Q: The target is the YbaK/aminoacyl-tRNA synthetase-associated domain-containing protein from Enterobacterales.

Target sequence: MDEHAVLKLLNELDISFRYISHPEVKTVADHATFAADFPAQLLKNLLLKNSSGKHFYLYILDGNKKADLRGLALQLKESRLSFASSDELLETLGVEPGGVTPFAIPHNKVRDIRIVIDPSVSPSQPLGFHPLVNTASVCISKTNLLRLLEFYGFFPVDIQTGGMFWLLVRKAELLK

Starting minibinder sequence: MTAEEVVKSFTKKELKKFLEAYYYYNQEGPEQFDIKDFKQYYGEPDLDILFAFLEELFKNKDYEKLKEIAKAIEKELQ

A: All the structures and shifts in binding discussed here are a computational model's predictions, not measurements.

Q: What does p.Tyr42Phe do to the starting design?

A: Binder Tyr42, in helix 3, only grazes target Leu69. The variant is less likely to bind, by the model, and cannot be placed reliably on the target. Phenylalanine lacks just the hydroxyl, so that group probably matters, though the faint starting contact does not explain why.

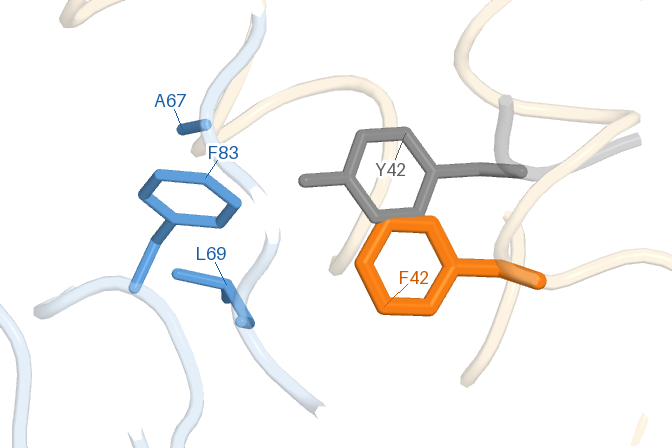
The binder's p.Tyr42Phe change, with the old side chain gray, the new one orange, and target Ala67, Leu69 and Phe83 blue. These views use one predicted model apiece and draw its polar contacts as dashes; a bond that most other predictions lack is treated as absent in the text.

Q: How about p.Gln27Ile, in helix 2?

A: Binder Gln27 hydrogen bonds to the backbone of target Leu47 and Ala84 and rests against Leu89. The change is predicted to be harmful, leaving the binding arrangement uncertain. Isoleucine's branched hydrocarbon side chain can make neither hydrogen bond, which is the likely cost.

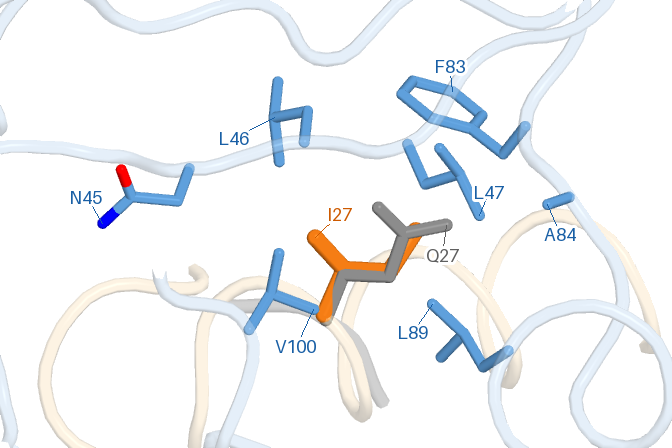
The p.Gln27Ile variant laid onto the earlier design's pose, near target Leu47, Ala84 and Leu89.

Q: And p.Tyr23Met, in the same helix?

A: The binder's Tyr23 lies against target Ser85. By the model, methionine makes binding less likely, and no dependable pose emerges. A flexible chain may be a poor substitute for the broad, rigid surface of the ring.

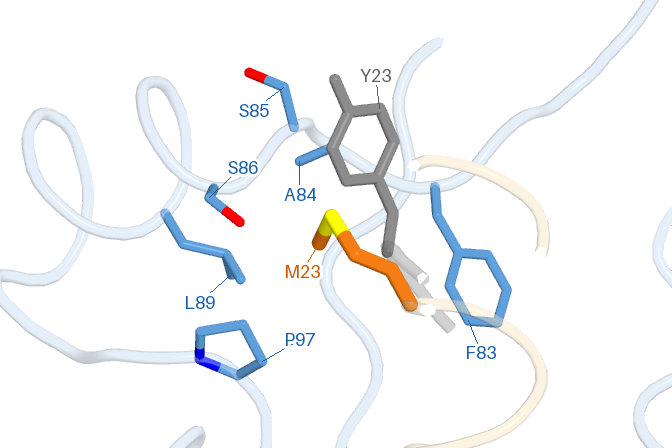
The p.Tyr23Met change, with target residues including Ala84, Ser85 and Ser86.

Q: What happens with p.Phe33Trp?

A: Phe33 sits in a binder loop and has no lasting contact with the target. The swap is predicted to be harmless. Tryptophan finds no steady partner either, so its larger ring seems to add nothing to the interface.

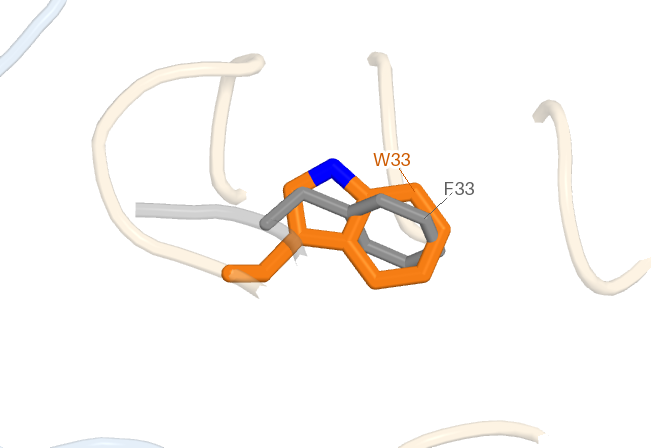
The p.Phe33Trp change, with the old binder laid onto the new pose and no target residue close enough to draw.

Q: Does p.Glu31Ala make a difference?

A: Glu31, another binder loop residue, just brushes target Val28. The variant is about as likely to bind as the starting design, by the model. Alanine has no consistent contact, suggesting that the glutamate's touch and charge contribute little in this setting.

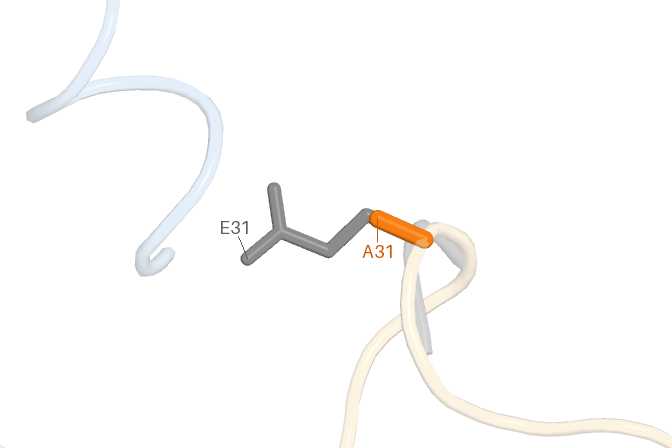
The p.Glu31Ala change, with the old binder overlaid on the new pose and no target residue in drawing range.

Q: Next door is p.Pro30Met. How does that fare?

A: The binder's loop proline makes only glancing contact with target Thr27. Replacing it is predicted to be harmless. Methionine settles on no target residue, and the loop apparently tolerates losing proline's rigidity. Changes that are merely harmless are not kept, so the starting design remains the current lead.

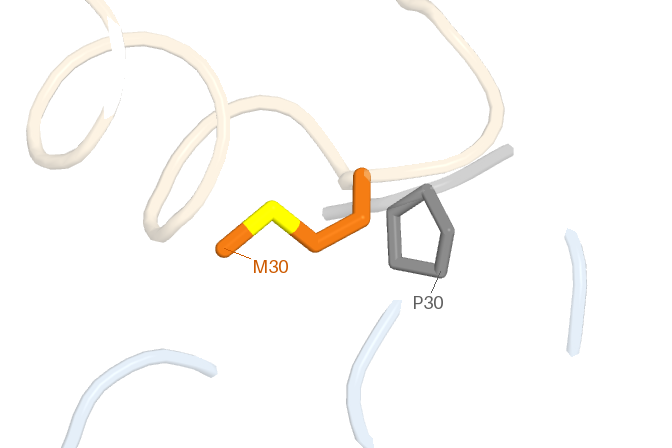
The p.Pro30Met change, with the old binder superimposed on the new pose and no target residue near enough to show.

Q: What about p.Gln27Trp?

A: This replaces the binder glutamine that bonds to the backbone of target Leu47 and Ala84 and touches Leu89. The variant is far less likely to bind, by the model. It has no reliable placement, plausibly because a bulky indole cannot reproduce the small amide's hydrogen bonding.

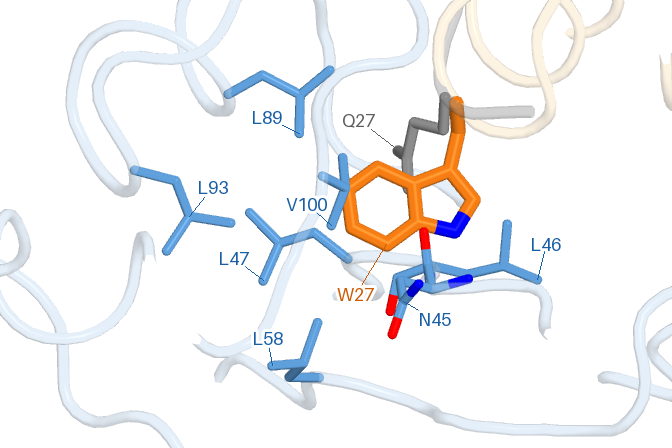
The p.Gln27Trp variant laid onto the earlier design's pose, near target Leu46, Leu47, Leu89 and Val100.

Q: How does the charge reversal p.Glu20Arg turn out?

A: Binder Glu20, in helix 2, has no steady target partner in the current lead. The reversal is predicted to be harmless and is not kept. It puts the new arginine near target Arg80, a like charge, but both side chains are long and may move enough to soften the repulsion.

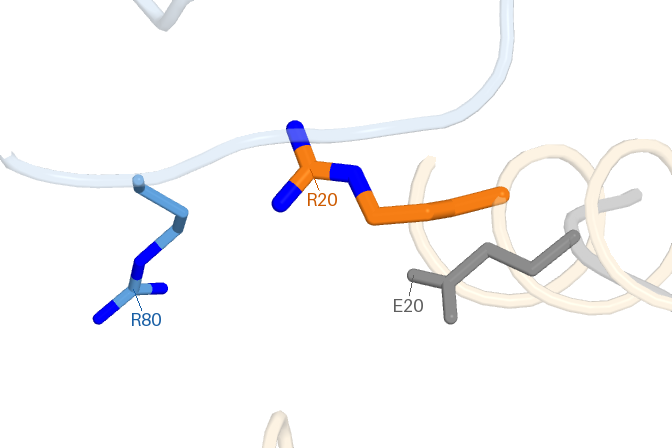
The binder's p.Glu20Arg change beside target Arg80.

Q: What does p.Asn26Leu do?

A: Binder Asn26, in helix 2, leans on Pro97 in a target loop. This change is predicted to be helpful, and the variant becomes the current lead. Leucine touches the same proline, so the gain probably reflects a better chemical match: proline's hydrocarbon ring suits a nonpolar neighbor more than a polar amide.

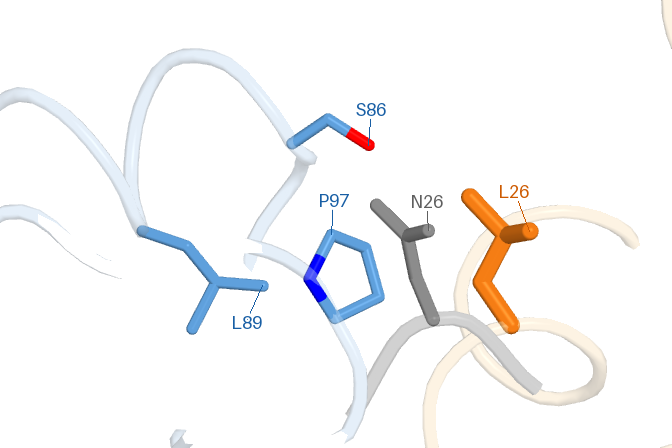
The p.Asn26Leu change, with target Ser86, Leu89 and Pro97.

Q: On that background, what about p.Tyr24Gln?

A: Here binder Tyr24, in helix 2, hydrogen bonds to the backbone of target Ala67 and presses against Leu69 and Phe83. With glutamine the design is more likely to bind, by the model, and takes over as the current lead. Only the contact with target Phe83 survives, so the contacts do not explain the gain. Perhaps a slimmer side chain lets the helix sit more comfortably.

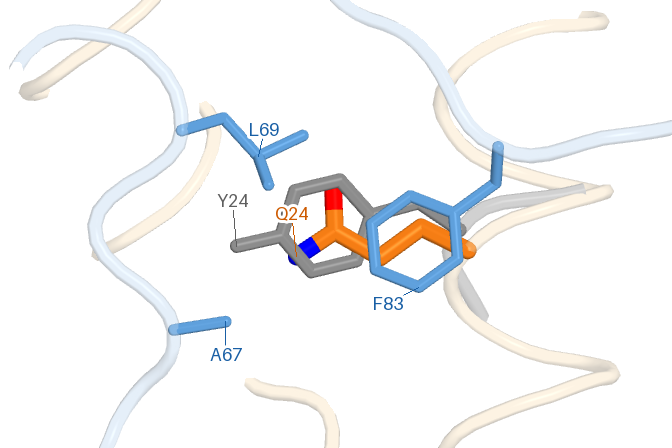
The p.Tyr24Gln change, with target Ala67, Leu69 and Phe83.

Q: How does p.Gln27His compare?

A: Binder Gln27 still bonds to the backbone of target Leu47 and Ala84, and now nestles against both Phe83 and Leu89. Histidine is predicted to be very harmful. It touches target Leu46, Phe83, Ala84 and Leu89 and keeps the bond to Leu47, but loses the one to Ala84. Binder Gln32 also loses its bond to the backbone of target Gly63. Polarity alone seems insufficient, since the ring presents its donor and acceptor in a different geometry.

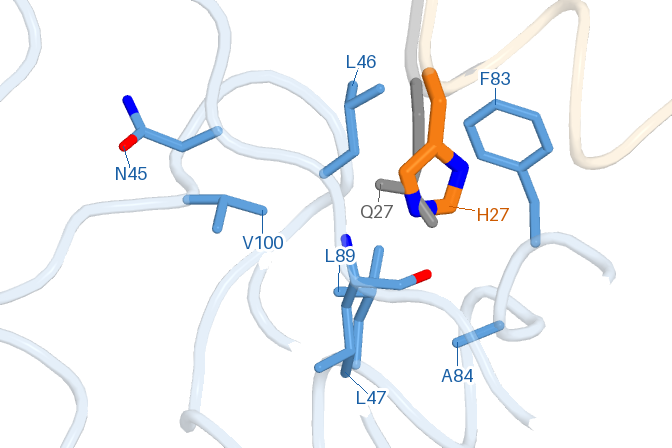
The p.Gln27His change among target Leu46, Leu47, Phe83, Ala84 and Leu89.

Q: And p.Thr11Asn?

A: Thr11 lies in a binder loop without any sustained target contact. By the model, binding is about equally likely either way, and the current lead stands. Asparagine does not engage the target either, which probably explains the indifference.

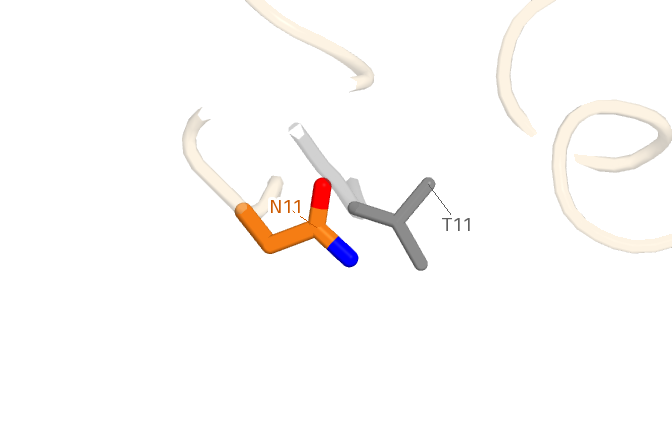
The p.Thr11Asn change, with no target residue close enough to draw.

Q: What does p.Gln27Trp do now that binder positions 24 and 26 have changed?

A: The glutamine it replaces holds the backbone of target Leu47 and Ala84 and contacts Phe83 and Leu89. Again the change is predicted to be very harmful. Tryptophan spreads across target Leu46, Leu47, Phe83, Leu89, Pro97 and Val100, keeping the hydrogen bond to Ala84 but not to Leu47. Binder Leu26 comes off target Pro97, and binder Gln32 trades its bond to target Gly63 for a backbone hydrogen bond to Lys66. The extra nonpolar contact apparently cannot make up for the missing bond and disturbed neighbors.

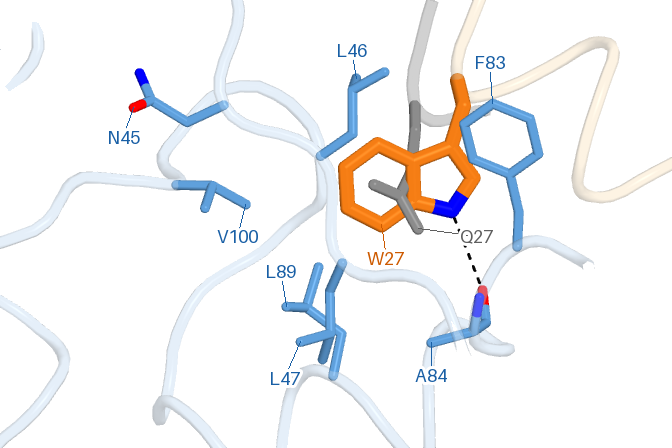
The p.Gln27Trp change among target Leu46, Leu47, Phe83, Ala84, Leu89 and Val100.

Q: What about a flexible side chain there, with p.Gln27Met?

A: The comparison is again with binder Gln27, bonded to target Leu47 and Ala84 beside Phe83 and Leu89. Methionine leaves the design far less likely to bind, by the model. It fits against target Leu46, Phe83, Leu89 and Val100 but makes neither hydrogen bond. Because it is close to glutamine in size, this points to the lost amide, more than bulk, as the problem.

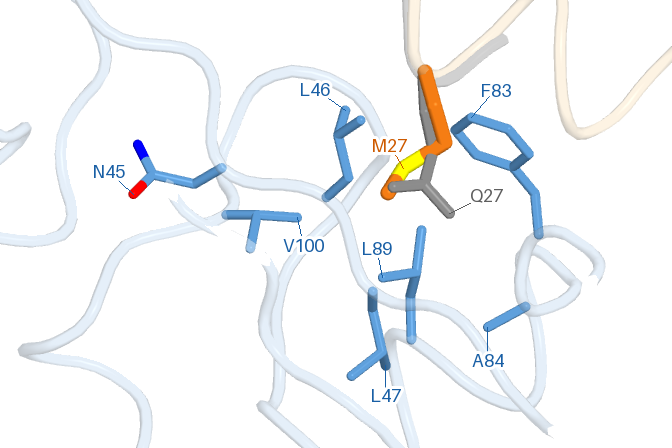
The p.Gln27Met change, with target residues including Leu46, Phe83, Leu89 and Val100.

Q: Over in helix 3, how does p.Gln40Asp fare?

A: Binder Gln40 scarcely reaches Arg70, on a target helix. Aspartate is predicted to be helpful and joins the current lead. It forms both a salt bridge and a backbone hydrogen bond with that arginine. The negative charge probably turns a passing encounter into a well-defined pairing.

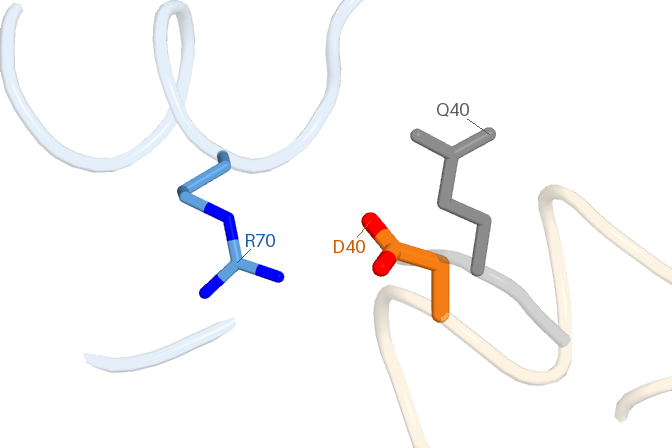
The binder's p.Gln40Asp change beside target Arg70.

Q: What happens with p.Ser9Lys, in helix 1?

A: Binder Ser9 has no regular contact with the target. The variant is more likely to bind, by the model, and becomes the current lead. Lysine has no steady target contact either, but elsewhere a salt bridge appears between binder Glu20 and target Arg80. The effect may be indirect, perhaps through lysine's greater preference for helices, though the contacts do not show how.

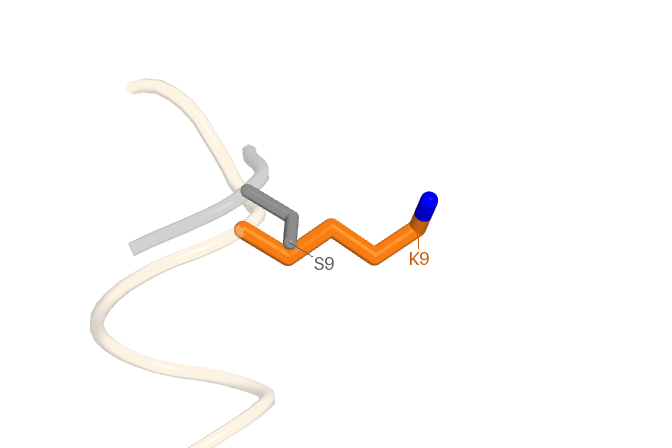
The p.Ser9Lys change, with no target residue near enough to show.

Q: How about p.Gln32Glu?

A: From its loop, binder Gln32 lies along target Lys44, hydrogen bonds to it, and also bonds to the backbone of target Gly63. The change is predicted to be harmless and is not carried forward. Glutamate instead makes a salt bridge with target Lys44 and a backbone hydrogen bond to Lys66. The interactions gained and lost seem roughly to cancel.

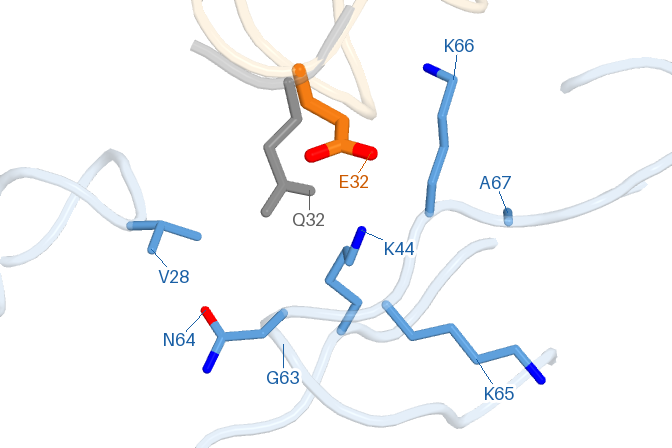
The p.Gln32Glu change, with target residues including Lys44, Gly63 and Lys66.

Q: And p.Gln27Phe?

A: In the current lead, binder Gln27 retains its bonds to the backbone of target Leu47 and Ala84 and its contacts with Phe83 and Leu89. Phenylalanine is predicted to be very harmful. Its ring meets target Leu46, Leu47, Phe83, Leu89 and Pro97 without hydrogen bonding. Binder Gln32 gains a backbone hydrogen bond to target Lys66, but binder Glu20 loses its salt bridge with target Arg80, and binder Glu31 parts from target Ala29. Losing the amide is again the likely cause, perhaps compounded by these shifts.

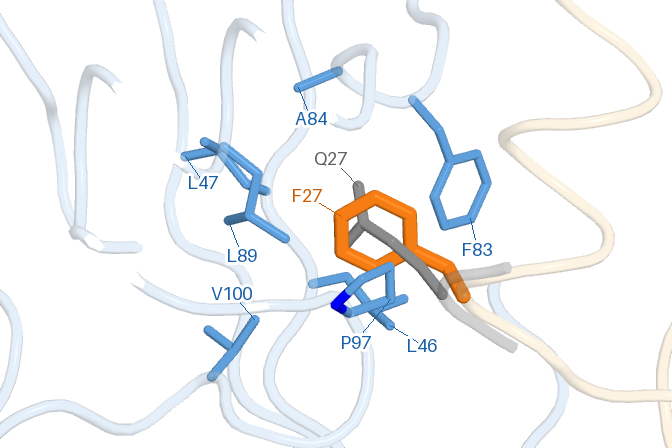
The p.Gln27Phe change among target Leu46, Leu47, Phe83, Leu89 and Pro97.

Q: Which design comes out best overall?

A: The one carrying p.Ser9Lys/p.Tyr24Gln/p.Asn26Leu/p.Gln40Asp. By the model, it is far more likely to bind than the starting design, and its interface is predicted with confidence.

Its sequence is: MTAEEVVKKFTKKELKKFLEAYYQYLQEGPEQFDIKDFKDYYGEPDLDILFAFLEELFKNKDYEKLKEIAKAIEKELQ

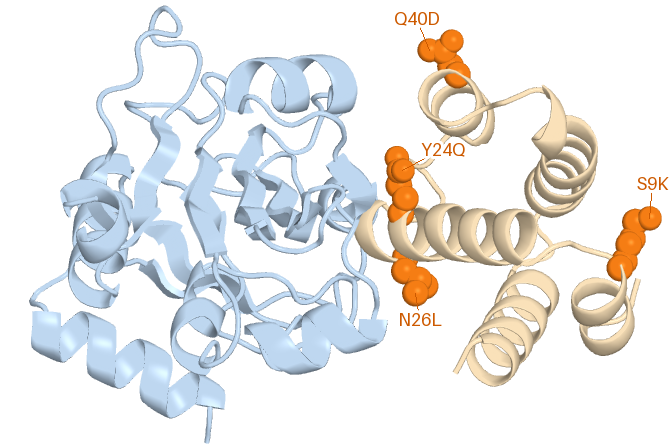
The whole final complex, with the target pale blue, the binder pale orange, and side chains that differ from the start as orange spheres.

Q: So what does this target want from a binder?

A: Above all, the predictions favor glutamine at binder position 27, reaching among nonpolar side chains to bond with the backbone of target Leu47 and Ala84. Around it on helix 2, they favor tyrosine over methionine at 23 against target Ser85, glutamine over tyrosine at 24 against target Phe83, and leucine over asparagine at 26 against target Pro97.

Acidic binder residues meet the target's positive charges: Asp40 with target Arg70, Asp37 with target Lys66, and Glu20 with target Arg80. Of these, only Asp40 has a predicted benefit shown by a change at its own position. Binder position 32 can face target Lys44 with either glutamine or glutamate, and lysine is favored at binder position 9, off the interface. On helix 3, binder Tyr41 and Tyr42 both lie against target Arg80 and bond to the backbone of target Leu81 in the final model, which may explain the preference for tyrosine at 42.

The predictions argue against removing that hydroxyl, and most strongly against trading binder Gln27's paired hydrogen bonds for more nonpolar contact.